# Tuning an antibody Fv against RraB, variant by variant

The target is the ribonuclease E inhibitor RraB from Bacillales: MSETIEELRQRESLDLETINALKKEGSNFEKEHYLEHYFFLKTESSIEEIARRLNDMGYDLYEPNLVEEDQQELFMFKVAKKCFIEPDMIFETTKYLTELAIQFGGSASCYDGWETQVIK

The starting binder is an antibody Fv: VH: QVQLVQSGAEVRKPGASVTVSCKTSGYELAFQEIVWVRQAPGQGLEWMGVIRLKSGRKYFAQKFKGRVTLTRDTSTSTVFMELSSLRSDDTAIYYCARDPRSGGGAGGDPGDIFWGQGTLVTVSS VL: DIVMTQSPLSLPVTPGEAASISCRSSQSHGFVFFIKPVDWYLQKPGQSPQLLIYLTSHKATGVPHRFSGSGSGTEFTLKISRVEAEDVGVYYCMQDTHNATFGQGTKVEIK

The site spans helices, strands and loops. It mixes acidic residues, including Glu44, Glu63, Glu69 and Asp112, with nonpolar ones such as Leu14, Ala21, Phe40, Leu61 and Phe77.

Binder residues carry H: for the heavy chain or L: for the light chain, and unprefixed residues belong to the target. Numbering is sequential along each chain and follows no antibody scheme. All structures and outcomes here are computed predictions, not laboratory measurements. Each variant is built on the best design so far and compared with it.

## 1. L:F31Y/L:T97Y

After L:F31Y/L:T97Y, the binder is predicted to bind about as before. In the starting design, L:Phe31 in CDR-L1 rests against Glu48, and L:Thr97 in CDR-L3 hydrogen-bonds to Asn65. The variant cannot be placed reliably on the target, so what the tyrosines do is unknown. The starting design stays.

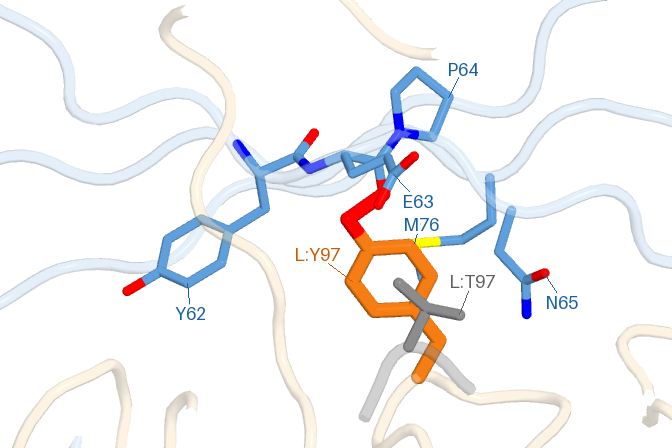
L:T97Y is shown with the old side chain in gray, the new one in orange, and target residues including Glu63, Asn65 and Met76 in blue. Throughout, dashed lines are the polar contacts of just the one model drawn; only those that persist from model to model count as bonds in the text.

## 2. H:Y59R/H:P110A

The H:Y59R/H:P110A variant is expected to bind about as well as the starting design. H:Tyr59 in CDR-H2 lies against Phe40 and Val67, while H:Pro110 in CDR-H3 only grazes Gln117. The new binding geometry is too uncertain to show whether arginine replaces the aromatic packing. Neither mutation is kept.

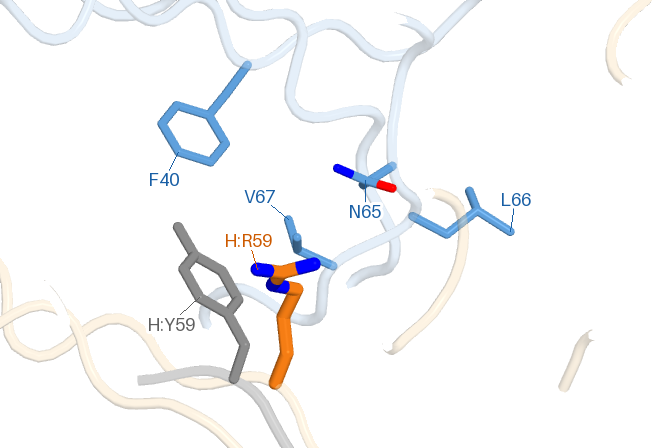
H:Y59R is shown with target Phe40, Asn65, Leu66 and Val67.

## 3. H:F31Y/H:S102F/H:G104H/L:F34Y

When introduced together, H:F31Y/H:S102F/H:G104H/L:F34Y have little effect on predicted binding. In CDR-H1, H:Tyr31 keeps Ala21 but loses Leu22, and both CDR-H3 positions remain marginal contacts. L:Tyr34 retains most of the phenylalanine's partners, Leu61 through Pro64 and Phe77, but loses Ala51. H:Lys54 also loses a hydrogen bond to the Trp114 backbone. The larger side chains add no firm contact, and the variant is set aside.

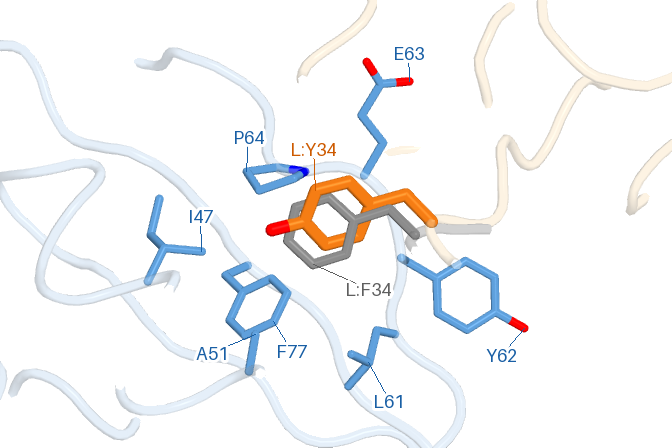
L:F34Y is shown with target Ala51, Leu61, Tyr62, Pro64 and Phe77.

## 4. H:F31I

H:F31I is predicted to make the Fv a tighter binder. The phenylalanine lay against Ala21 and Leu22, whereas isoleucine has no lasting contact, so local packing does not explain the gain. Elsewhere, H:Arg57 adds packing against Glu69 and a hydrogen bond to the Ser109 backbone. H:Phe60 bonds backbone to backbone with Glu68, which loses its salt bridge to H:Lys65. The smaller side chain may let the heavy chain settle differently. The mutation is carried forward.

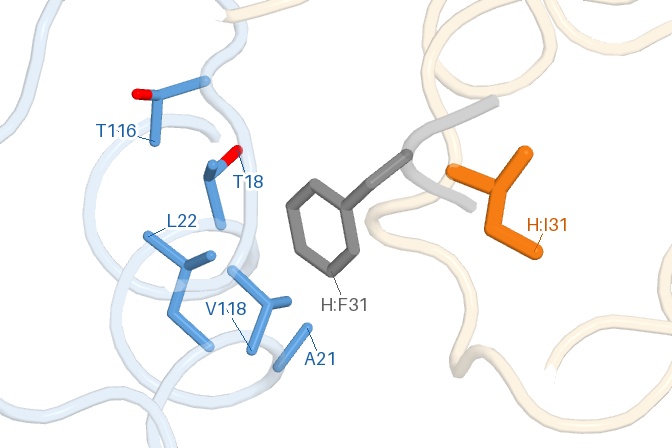
H:F31I is shown with target Thr18, Ala21 and Leu22.

## 5. H:S55L/L:P37S

H:S55L/L:P37S yields a binder predicted to grip the target more firmly. In CDR-H2, the H:Ser55 hydrogen bond to Asp112 gives way to leucine packing against Leu14. In CDR-L1, serine keeps only a trace of the proline's contact with Tyr62. The binder also shifts, and H:Arg101 gains a salt bridge to Glu36. Burying nonpolar surface at Leu14 plausibly helps, though neither mutation is tested alone. Both are kept.

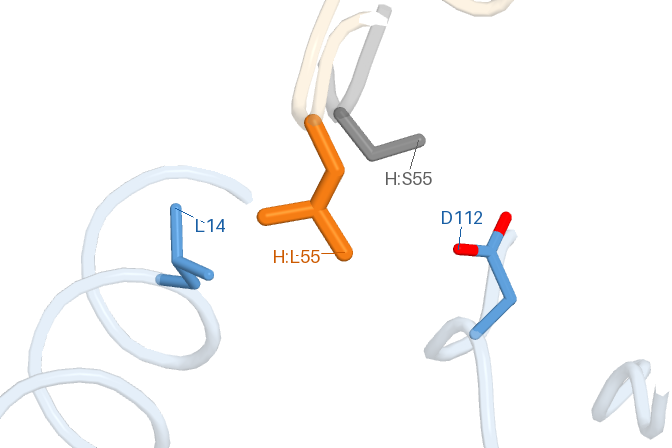
H:S55L is shown with target Leu14 and Asp112.

## 6. H:K54Q/L:G30R

After H:K54Q/L:G30R, the binder is predicted to bind more tightly. H:Gln54 stays against Leu14 and hydrogen-bonds to its backbone, replacing the lysine's bond to Thr18. Where glycine had no stable contact, L:Arg30 forms a salt bridge with Glu44, although L:Ser28 loses its hydrogen bond to Glu63. A long, positive side chain suits an acidic partner, but either mutation could supply the gain. Both are carried forward.

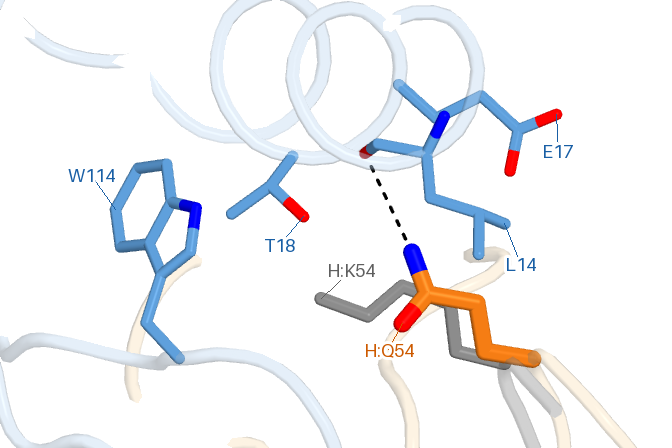
H:K54Q is shown with target Leu14, Glu17, Thr18 and Trp114.

## 7. H:A30G/L:L55I

The H:A30G/L:L55I variant is expected to bind about as well as the best design so far. Glycine gives up the contact between H:Ala30 and Glu17, while isoleucine in CDR-L2 meets target Tyr34 as leucine did. These modest changes seem tolerated, but neither is adopted.

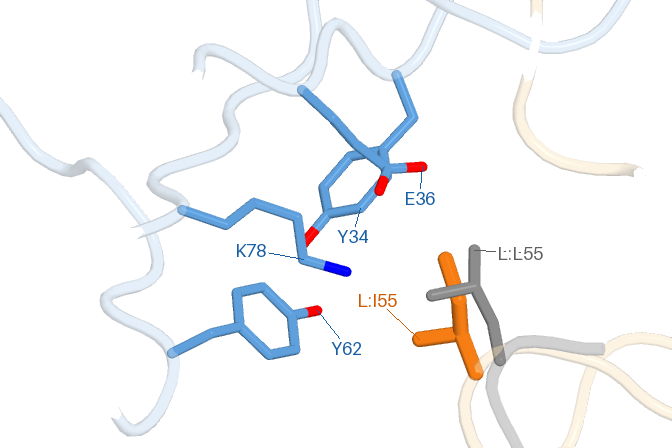
L:L55I is shown with target Tyr34, Glu36, Tyr62 and Lys78.

## 8. H:R57E/H:Y59N/H:R101K/L:D96T

In this binder, H:R57E/H:Y59N/H:R101K/L:D96T is predicted to impair binding severely. Beforehand, H:Arg57 forms salt bridges with Glu69 and Asp112, H:Tyr59 covers Phe40 and Val67, and L:Asp96 pairs with Lys78. H:Arg101 sits near that same lysine, a like charge.

No dependable structure emerges for the variant. Glutamate between two target acids would probably be repelled, but lost aromatic packing and the lost Lys78 pairing could also contribute. The variant is dropped.

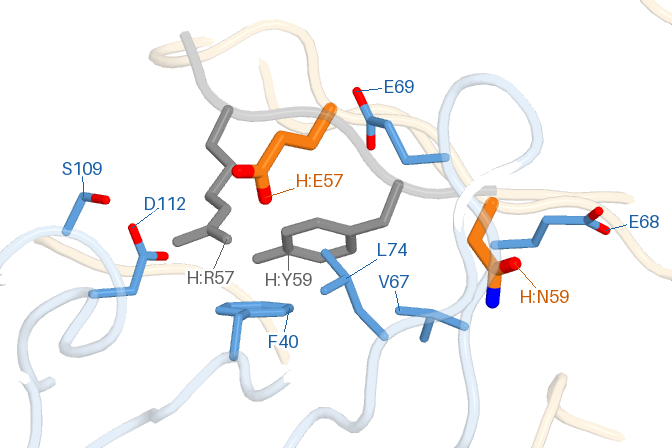
H:R57E/H:Y59N is shown with target Phe40, Val67, Glu69 and Asp112.

## 9. H:R52K

H:R52K leaves predicted binding neither tighter nor looser. At this CDR-H2 position, lysine preserves the salt bridge to Asp112 but not the hydrogen bond to its backbone. H:Pro100 gains a backbone hydrogen bond to Gln117, while CDR-L1 loses some packing. This single mutation suggests that either positive side chain can serve here. Arginine stays.

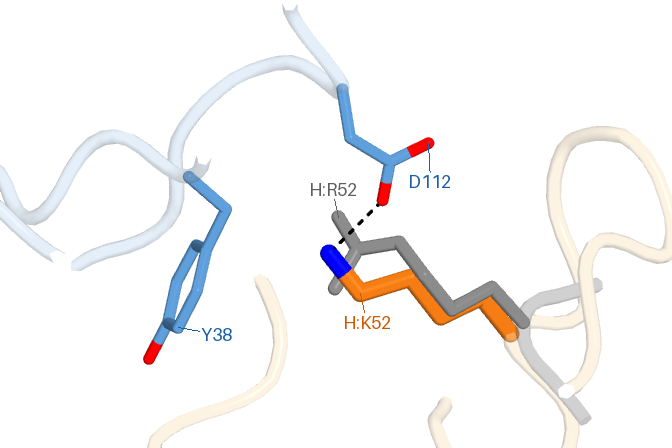
H:R52K is shown with target Tyr38 and Asp112.

## 10. H:R52V/H:R57L

H:R52V/H:R57L yields a binder expected to grip far less firmly. Both arginines paired with Asp112, and H:Arg57 also with Glu69. The variant's placement is uncertain, but valine and leucine can offer neither charge nor side-chain hydrogen bonds. Leaving those acids without partners is a likely cause, and the mutations are discarded.

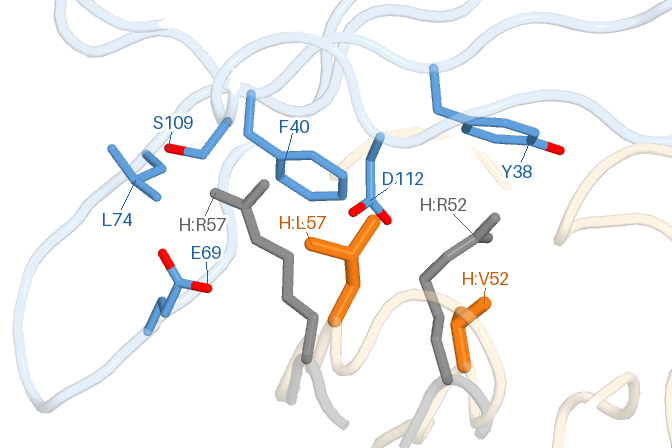
H:R52V/H:R57L, overlaid on the earlier design's pose, is shown with target Phe40, Glu69 and Asp112.

## 11. H:R52A/H:R57K

After H:R52A/H:R57K, the binder is predicted to bind much more loosely. H:Ala52 makes no stable contact. H:Lys57 keeps the Glu69 salt bridge but loses the arginine's contacts with Phe40, Ser109 and Asp112, and some CDR-L1 packing goes too. Unlike in variant 9, neither position now pairs with Asp112, which may explain the difference. Both arginines stay.

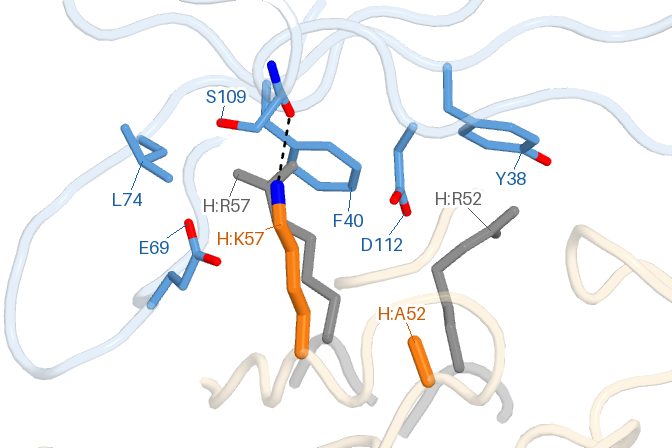
H:R52A/H:R57K is shown with target Phe40, Glu69, Ser109 and Asp112.

## 12. H:L55F/L:F34Q

The H:L55F/L:F34Q variant is expected to bind less tightly than the best design so far. H:Phe55 still meets Leu14, as leucine did. L:Phe34, however, nestled among Ile47, Ala51, Leu61 through Pro64, and Phe77, and glutamine retains only Glu63. Removing the ring from this largely nonpolar pocket is the likelier cause, and a new hydrogen bond from L:His98 to Tyr38 apparently cannot compensate. Neither mutation is kept.

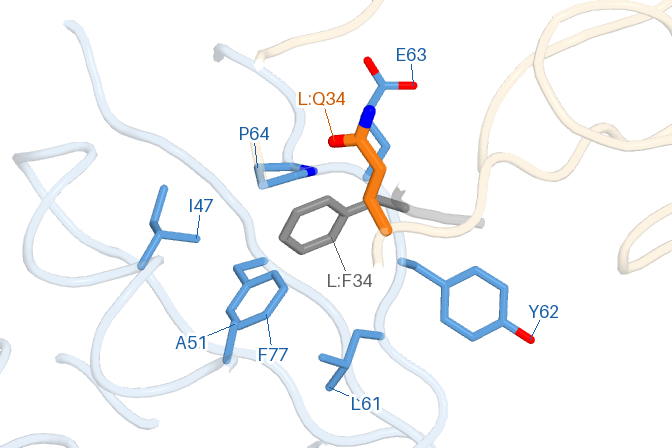
L:F34Q is shown with target Ile47, Leu61, Glu63 and Phe77.

## 13. H:A30H/H:A106K

Introducing H:A30H/H:A106K has no clear effect on predicted binding. H:His30 only brushes Glu17, against which alanine had packed. H:Lys106 in CDR-H3 skims Glu25 and Val118, much as alanine did, and forms no salt bridge. Being near an opposite charge does not guarantee a pairing. The best design so far is unchanged.

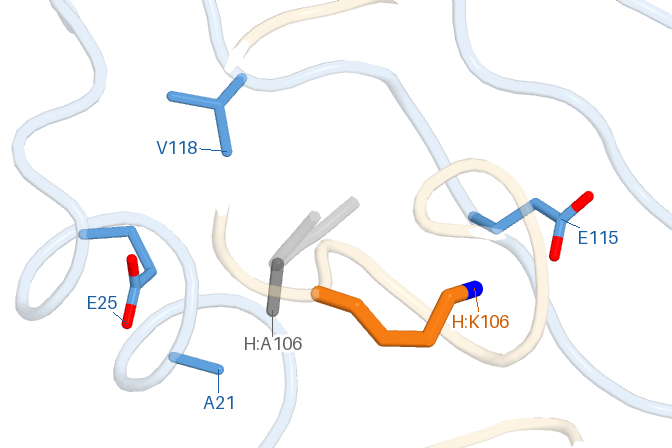
H:A106K is shown with target Ala21, Glu25, Glu115 and Val118.

## 14. H:Y27K/H:G105W/L:D96W/L:T97F

H:Y27K/H:G105W/L:D96W/L:T97F is predicted to make the Fv a far looser binder. H:Lys27 loses the tyrosine's hydrogen bond to Glu25, and H:Trp105 hardly reaches Tyr62. In CDR-L3, the L:Asp96 salt bridge to Lys78 and the L:Thr97 bond to Asn65 give way to backbone hydrogen bonds and packing against Glu63.

The binder shifts, gaining some contacts but breaking those of H:Phe60 with Glu68 and H:Gln62 with Glu73. The added bulk may force a poorer fit, though no single mutation can be blamed. All are dropped.

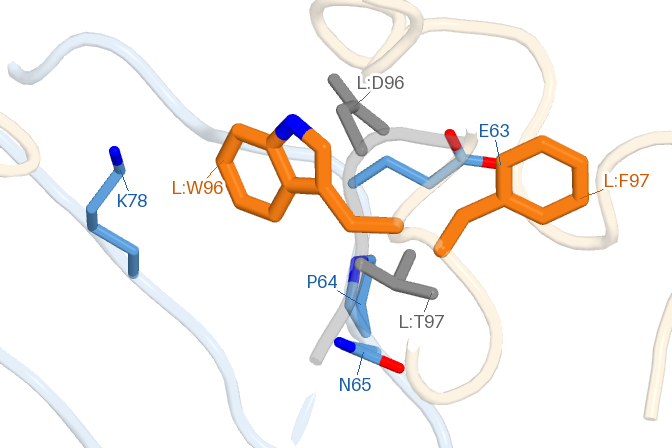
L:D96W/L:T97F is shown with target Glu63, Asn65 and Lys78, with the old binder overlaid on the new pose.

## 15. H:G103S/H:G104L/L:F34Y/L:N99G

H:G103S/H:G104L/L:F34Y/L:N99G yields a binder predicted to hold the target more firmly. The two CDR-H3 glycines offered almost no contact. Now H:Ser103 hydrogen-bonds to the backbones of Thr116 and Gln117, and H:Leu104 lies against Ala21, Leu22 and Glu25. L:Tyr34 keeps all the phenylalanine's partners. L:Gly99 trades the asparagine's contacts for a backbone bond to Asn65, which loses its bond to L:Thr97.

The new CDR-H3 contacts are a plausible source of the gain, though their effect is not isolated. All four mutations are kept.

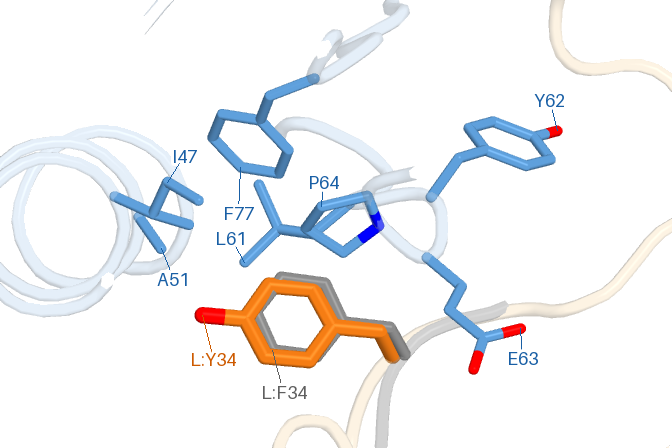
L:F34Y is shown with target Ile47, Ala51, Leu61, Pro64 and Phe77.

## 16. H:R52P/H:R57S/H:S103N/L:F31Y

After H:R52P/H:R57S/H:S103N/L:F31Y, the binder is predicted to bind far more loosely. H:Pro52 has no lasting contact, and H:Ser57 hydrogen-bonds to Asp112 but cannot replace the salt bridges. H:Asn103 touches Thr116 without the serine's hydrogen bonds. L:Tyr31 keeps Ile47 and gains Glu48, but leaves Glu44, Pro64 and Phe75. Losing both arginines probably matters, as in variants 10 and 11, though the other losses may add to it. The variant is discarded.

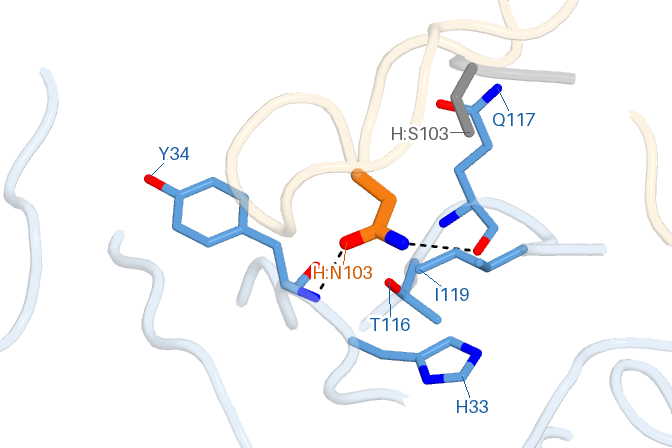
H:S103N is shown with target Tyr34, Thr116 and Gln117, with the old binder overlaid on the new pose.

## 17. H:D112F

The H:D112F variant is expected to bind less tightly than the best design so far. This CDR-H3 position, distinct from target Asp112, has no stable target contact before or after. H:Ser103 loses packing against Thr116, while H:Ser102 gains a backbone bond to Glu115. The contacts do not clearly explain the result, which may reflect a change in loop shape. Aspartate stays.

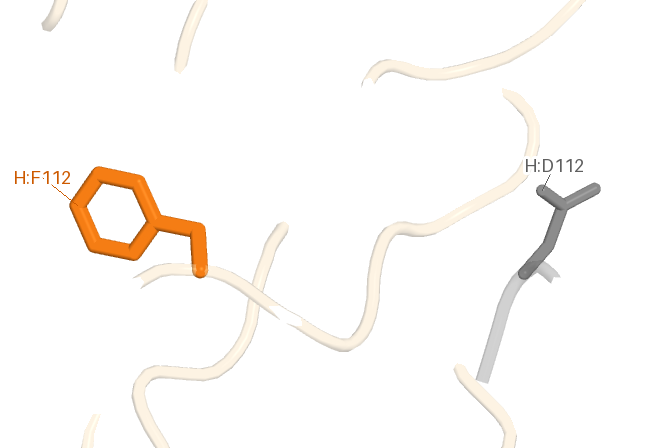
H:D112F is shown with the old binder overlaid on the new pose and no target residue near enough to draw.

## The final design

The best design overall is variant 15, which is predicted to bind far better than the start and has a confidently modelled interface. It carries H:F31I/H:K54Q/H:S55L/H:G103S/H:G104L and L:G30R/L:F34Y/L:P37S/L:N99G.

Its sequence is: VH: QVQLVQSGAEVRKPGASVTVSCKTSGYELAIQEIVWVRQAPGQGLEWMGVIRLQLGRKYFAQKFKGRVTLTRDTSTSTVFMELSSLRSDDTAIYYCARDPRSSLGAGGDPGDIFWGQGTLVTVSS VL: DIVMTQSPLSLPVTPGEAASISCRSSQSHRFVFYIKSVDWYLQKPGQSPQLLIYLTSHKATGVPHRFSGSGSGTEFTLKISRVEAEDVGVYYCMQDTHGATFGQGTKVEIK

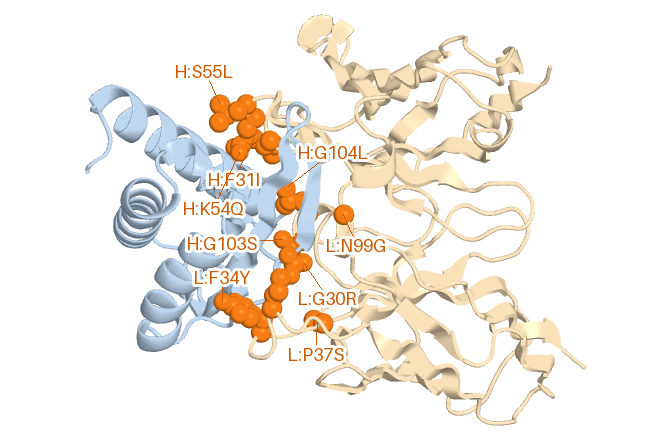
The final complex is shown with the target in pale blue, the binder in pale orange and side chains that differ from the start as orange spheres.

## What this target wants from a binder

The predictions most consistently favor positive charge in CDR-H2, facing Glu69 and Asp112. H:Arg57 reaches both acids, and either arginine or lysine serves at H:52. They also favor an aromatic ring at L:34, phenylalanine or tyrosine, in the pocket lined by Ile47, Ala51, Leu61 and Phe77. Beside it, L:Ile35 supplies backbone hydrogen bonds and L:Lys36 pairs with Glu63.

Around these anchors, isoleucine is favored over phenylalanine at H:31, the only gain traced to a single mutation. Other preferences are inferred from combinations: leucine at H:55 against Leu14, leucine at H:104 against Ala21 and Leu22, and hydrogen bonding from H:Gln54 and H:Ser103. The same caution applies to the charge pairs of L:Arg30 with Glu44 and L:Asp96 with Lys78.

The predictions disfavor designs that leave target Asp112 without a positive partner, put an acid at H:57, replace the L:34 ring with glutamine, or crowd CDR-L3 with large aromatics. They also favor keeping H:Asp112 over phenylalanine, even though it makes no steady contact with the target.